Side-chain edits in a minibinder against a DUF1499 domain-containing protein

The site on this target, a DUF1499 domain-containing protein from Alphaproteobacteria, posed a mixed chemical problem. Its loops presented tryptophan and leucine side chains beside a phenylalanine, with arginines, a lysine and a histidine nearby. A binder had to cover nonpolar surface while accommodating polar and charged groups. All binding outcomes here rest on calculations from predicted structures, and nothing was measured.

Target sequence: MHEYSQHFHQQLKLSGRPNMFVVASFAMPEQPRFQQRQSLPASAIAVFENGVALLSGLPGCHILGCDYAQMEWLGSVRTKHLGFVDDLAFAVRKNDLGFADYLLMSRSRIGYWDLGTNRRRITALADELSALYL

Starting binder, a helical protein of 90 residues: DEEEEEDKLIKRVLRQLRKNSEIIAKKSKNLEEFEDKFDDYEEETGGDEEMVFDIIKDMIKAAKKKKIKDVKDFISLIEKFRDDILKDLQ

Each mutant was compared with the parent sequence, the best design at that point. Edited residues always belong to the binder, and the partners they touched belong to the target.

The first mutant had valine in place of Ile10, which packed against Trp113 and Leu115, and isoleucine in place of Leu17, which had no stable target contact. Both lay in helix 1. For these edits, the model expected binding to rise, and they were carried into the parent sequence. Val10 kept the same partners and Ile17 stayed off the target. Binder Asp7 gained a salt bridge to target Arg120, while binder Glu3 lost one to target Arg119. A small shift in fit was plausible, but neither edit could be credited alone.

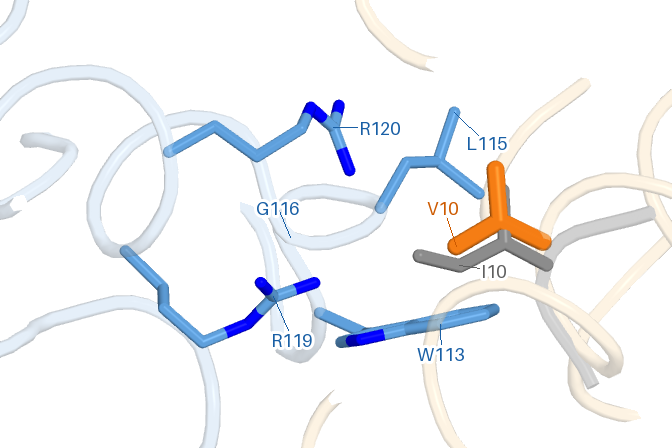
Valine in place of Ile10 near target Trp113 and Leu115, with the old side chain gray, the new one orange and target residues blue. Throughout, dashed lines are the polar contacts of just the one model drawn; the text counts only contacts that most of the models share.

The second mutant changed helix 4, with serine in place of Asp84 and arginine in place of Asp88. Asp84 formed a salt bridge with target Lys80 and a hydrogen bond with target His81, while Asp88 grazed Arg120. With these edits introduced, predicted affinity fell sharply. Ser84 only brushed His81, and Arg88 lay in marginal contact with Thr117, Arg120 and Arg121. Lost polar bonds and repulsion between arginines were both possible causes.

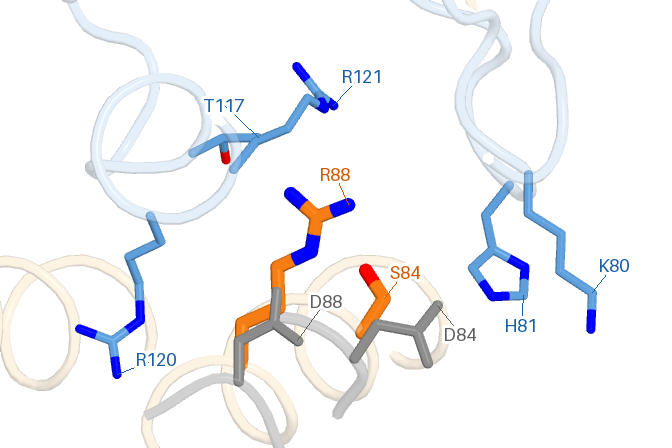
Serine in place of Asp84 and arginine in place of Asp88, with target Lys80, His81, Arg120 and Arg121.

Next came lysine in place of Val10, which sat against Trp113 and Leu115, and phenylalanine in place of Leu77, which touched His81 and Leu82 from helix 4. The model estimated that these edits greatly diminished binding. It could not place the binder reliably, so the new contacts were unknown. A charge on the nonpolar patch, or a ring too bulky for position 77, may have been responsible.

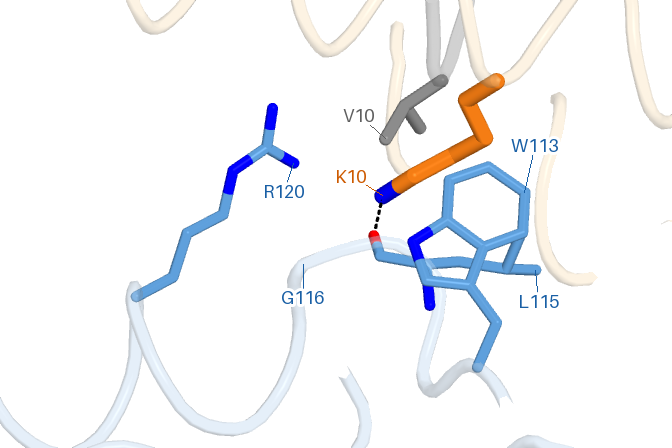
Lysine in place of Val10, with target Trp113 and Leu115.

The fourth mutant had asparagine in place of Lys66, a helix 3 residue resting on Leu82, and lysine in place of Asp88, near Arg120. The calculations indicated that the pair strongly disfavored complex formation. No dependable binding geometry emerged. Positive charge at position 88 was again suspect, although asparagine might also have been too short to reach Leu82.

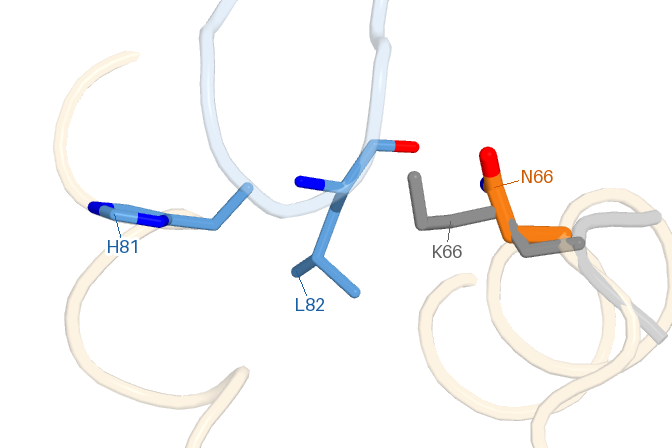
Asparagine in place of Lys66 near target His81 and Leu82, with the mutant laid onto the parent's pose.

The fifth mutant altered helix 3, with glutamine in place of Ile55, which packed on Leu115, and methionine in place of Ala62, which touched Leu82 and Phe84. The model expected binding to rise, and both edits joined the parent sequence. Gln55 kept the Leu115 contact and added a hydrogen bond to the backbone of Trp113. Met62 reached Gly83 as well as Leu82 and Phe84. The amide's pairing with the target backbone, methionine's fuller coverage of the surface, or both could have supplied the gain.

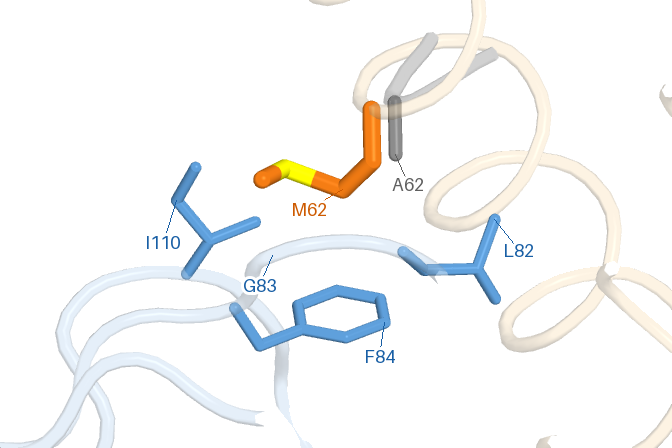
Methionine in place of Ala62, with target Leu82, Gly83 and Phe84.

Leucine in place of Glu6 was then combined with histidine in place of Lys66. Glu6, in helix 1, formed salt bridges with Arg33 and Arg119 and both packed against and hydrogen-bonded to Trp113, despite lying near the like charge of Asp114. Lys66 now hydrogen-bonded to the backbone of His81 while resting on Leu82. With these edits, predicted affinity dropped steeply. The binder's position became uncertain, probably because leucine could not pair with arginines or histidine could not match lysine's reach.

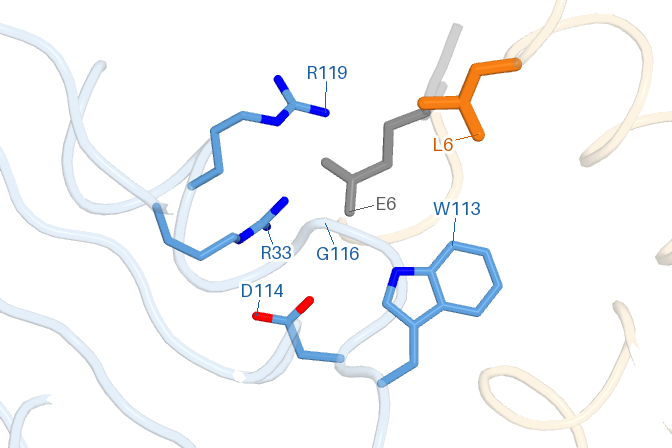
Leucine in place of Glu6 near target Arg33, Trp113 and Arg119, with the mutant laid onto the parent's pose.

The seventh mutant had glutamate in place of Phe81, which packed on Leu82, Phe84 and Leu115 from helix 4, and threonine in place of Arg82, which made no lasting target contact. The model estimated that binding was essentially unchanged, and the parent sequence was retained. Glu81 hydrogen-bonded to Thr79 and the backbone of Leu82, while Thr82 stayed clear of the target. These polar bonds may have offset the lost aromatic packing.

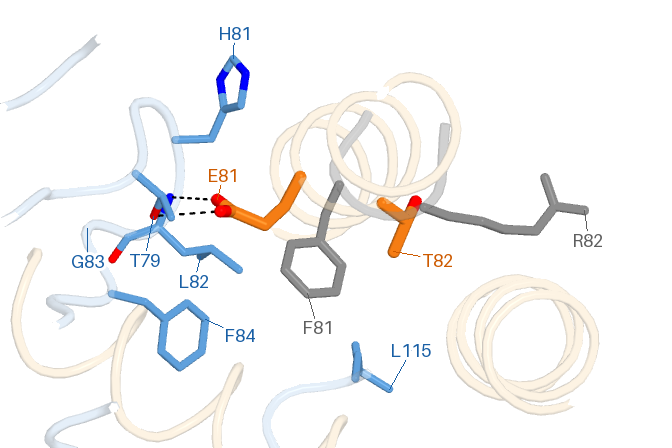
Glutamate in place of Phe81 and threonine in place of Arg82, with target Thr79, Leu82, Phe84 and Leu115.

Glutamate in place of Phe81 was also paired with glutamate in place of Asp40, a helix 2 residue outside the interface. The calculations indicated that this pair was about neutral toward complex formation. Glu40 made no stable contact, and Glu81 formed the same hydrogen bonds as before. In both mutants, binder Met59 gained contact with target Phe84 while binder Ile85 left Leu115, suggesting that packing was redistributed.

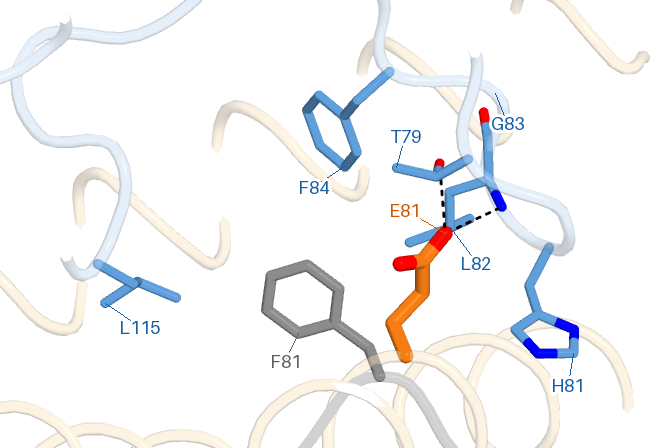
Glutamate in place of Phe81, with target Thr79, His81 and Leu82.

The ninth mutant combined glutamate in place of Phe81 with asparagine in place of Asp58, which lay against Phe84 from helix 3. For these edits, the model expected binding to hold. Asn58 stayed on Phe84, and Glu81 again bonded to Thr79 and the Leu82 backbone. Position 81 therefore seemed able to serve through either nonpolar packing or hydrogen bonding.

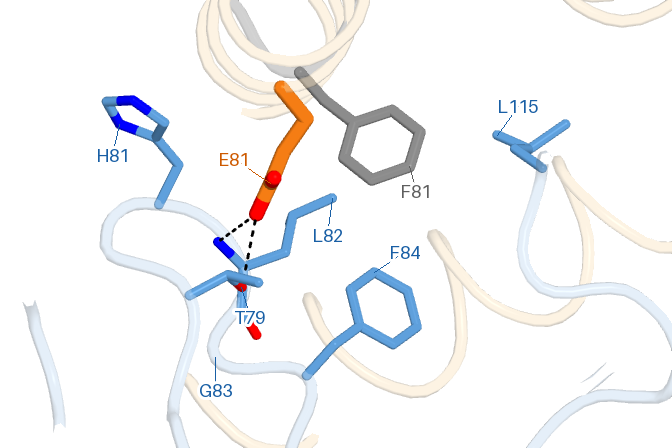
Glutamate in place of Phe81, with target Thr79, Leu82 and Phe84.

Asparagine in place of Asp58 next accompanied alanine in place of Leu77, whose partners were His81 and Leu82. With these edits introduced, predicted affinity held steady. Asn58 preserved the Phe84 contact, suggesting that the charge was dispensable. Ala77 touched only Leu82, but binder Lys66 now packed on target His81 and may have compensated.

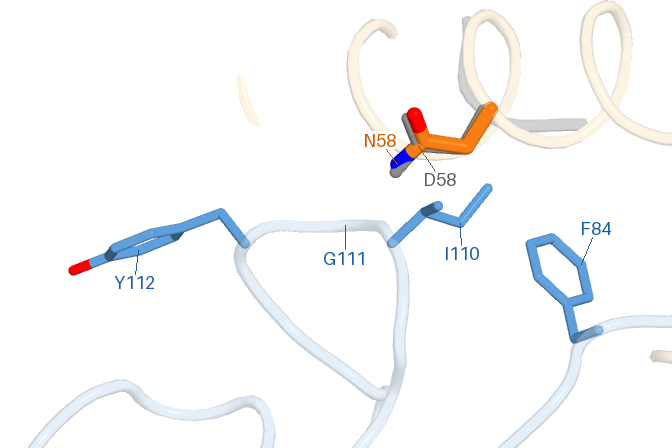
Asparagine in place of Asp58, with target Phe84 and Ile110.

The eleventh mutant had alanine in place of both Glu3 and Val10. Glu3 hydrogen-bonded to Gln35 and packed on Arg119, while Val10 touched Trp113 and Leu115. The model estimated that the edits left binding much as it was. Ala3 lost the hydrogen bond but stayed on Arg119, and Ala10 kept both partners. Binder Val13 gained contact with Leu115, perhaps making up for the smaller side chain.

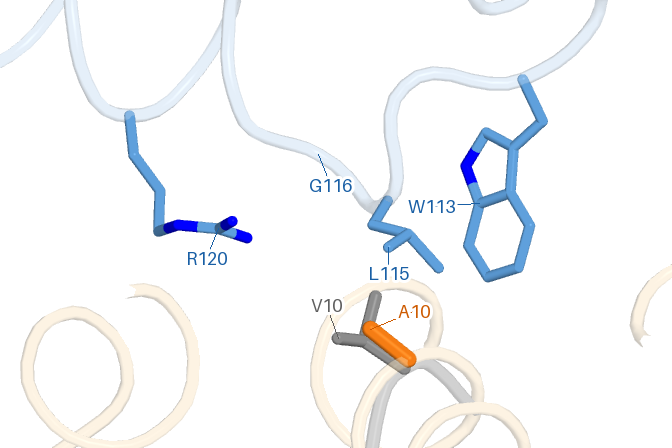
Alanine in place of Val10, with target Trp113 and Leu115.

The twelfth mutant had phenylalanine in place of Leu77, beside His81 and Leu82, and methionine in place of Ile85, which packed on Leu115. The calculations indicated that these edits strongly disfavored complex formation. Met85 remained on Leu115, whereas Phe77 exchanged His81 for Phe84. Helix 3 formed some new contacts, but Gln55 lost its bond to the target backbone and Met59 left Leu82. Both mutants containing Phe77 fared badly, so the ring may have distorted the fit, although it was never tested alone.

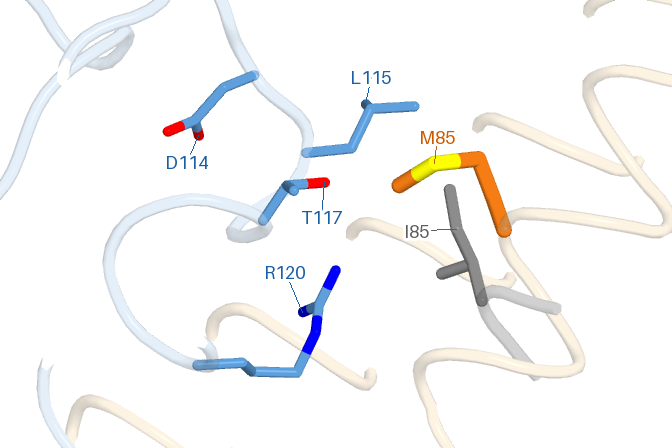
Methionine in place of Ile85, with target Leu115 and Arg120.

Aspartate in place of Glu3, which touched Gln35 and Arg119, was then paired with asparagine in place of Asp58, beside Phe84. The model expected binding to stay level. Asp3 exchanged the Gln35 hydrogen bond for a salt bridge with Arg119, apparently an even trade, and Asn58 again rested on Phe84.

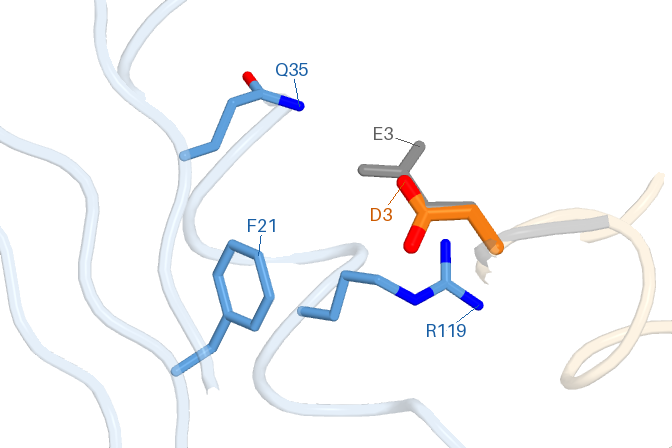
Aspartate in place of Glu3, with target Gln35 and Arg119.

The fourteenth mutant had methionine in place of Glu6, the partner of Arg33, Arg119 and Trp113, and glutamine in place of Asp84, the partner of target Lys80 and His81. With these edits, predicted affinity fell sharply. No reliable complex was obtained. Both edits removed acids that faced positive charges, a likely cause, though other mutants had lost the Asp84 salt bridge without a predicted penalty.

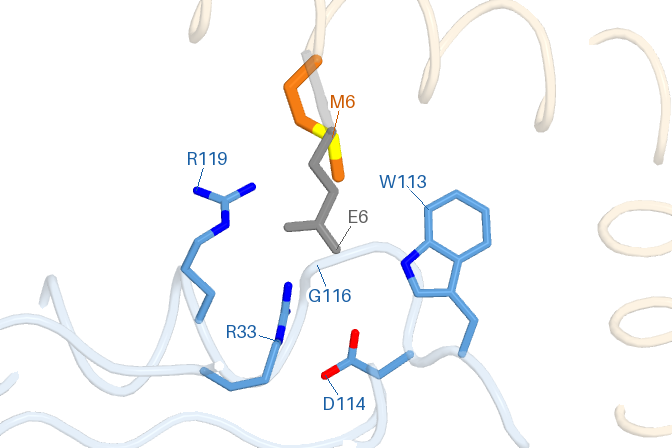
Methionine in place of Glu6 near target Arg33, Trp113 and Arg119, with the mutant laid onto the parent's pose.

The fifteenth mutant had methionine in place of both Lys65, which grazed Ile110, and Lys66, which touched Leu82 and the His81 backbone. The model estimated that these edits greatly diminished binding. Met65 made no stable contact. Met66 still packed on Leu82 but lacked the backbone hydrogen bond, and binder Leu77 lost contact with His81. Nonpolar length alone seemed insufficient at position 66.

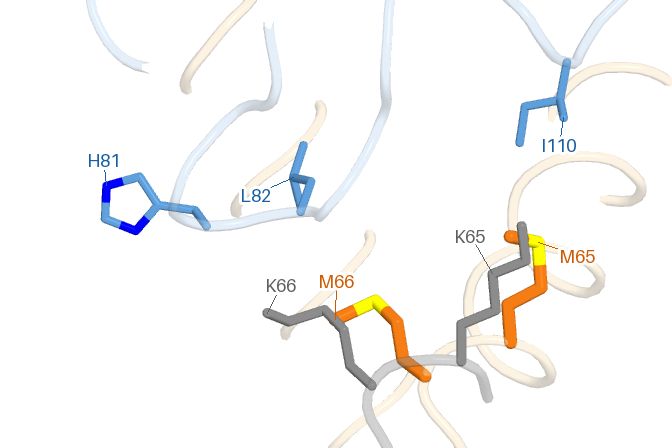
Methionine in place of Lys65 and Lys66, with target His81, Leu82 and Ile110.

The sixteenth mutant had leucine in place of Asp58, which lay on Phe84, and glutamate in place of Lys65, near Ile110. The calculations indicated that the pair was roughly neutral toward complex formation. Leu58 extended its packing to Ile110 and Gly111, while Glu65 had no lasting partner. The contacts did not explain why broader packing brought no gain. The tolerance at position 65 pointed toward position 66 as the cause of the preceding loss.

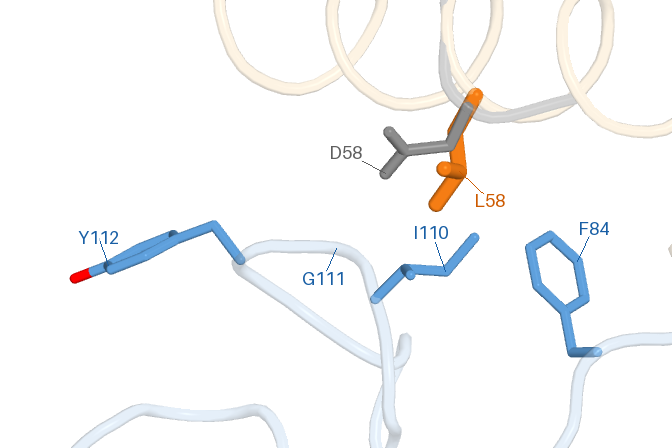
Leucine in place of Asp58, with target Phe84, Ile110 and Gly111.

The best design overall was the fifth mutant, which differed from the start by Val10, Ile17, Gln55 and Met62. Its interface was modelled with confidence, and it was predicted to bind better than the starting binder.

Final sequence: DEEEEEDKLVKRVLRQIRKNSEIIAKKSKNLEEFEDKFDDYEEETGGDEEMVFDQIKDMIKMAKKKKIKDVKDFISLIEKFRDDILKDLQ

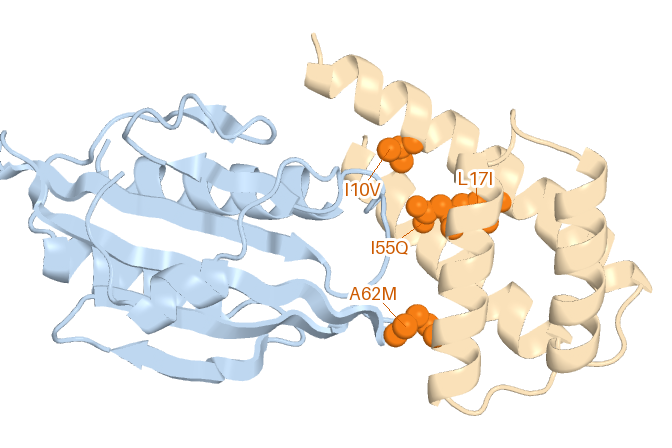
The whole final complex, with the target pale blue, the binder pale orange and side chains that differ from the start as orange spheres.

The predictions favored nonpolar coverage of two target loops, held by polar contacts. Target Trp113 and Leu115 were covered by binder Leu9, Val10, Val13, Met51 and Ile85, with a small nonpolar residue sufficient at position 10. Target Leu82 and Phe84 were covered by binder Met59, Met62, Leu77 and Phe81. Glutamine at 55, bonding to the target backbone, and methionine at 62 were favored as a pair. Acids at binder positions 6 and 7 met the target's arginines, Asp84 met target His81 and Lys80, and Lys66 reached the His81 backbone. Positions 3, 58, 65 and 81 tolerated changes in chemistry without a predicted gain.

The predictions argued against replacing binder Glu6, Lys66 or Asp84, against positive charge at positions 10 and 88, and against phenylalanine at 77. Because every mutant carried two edits, these preferences remained inferences, best supported where losses recurred with different accompanying edits.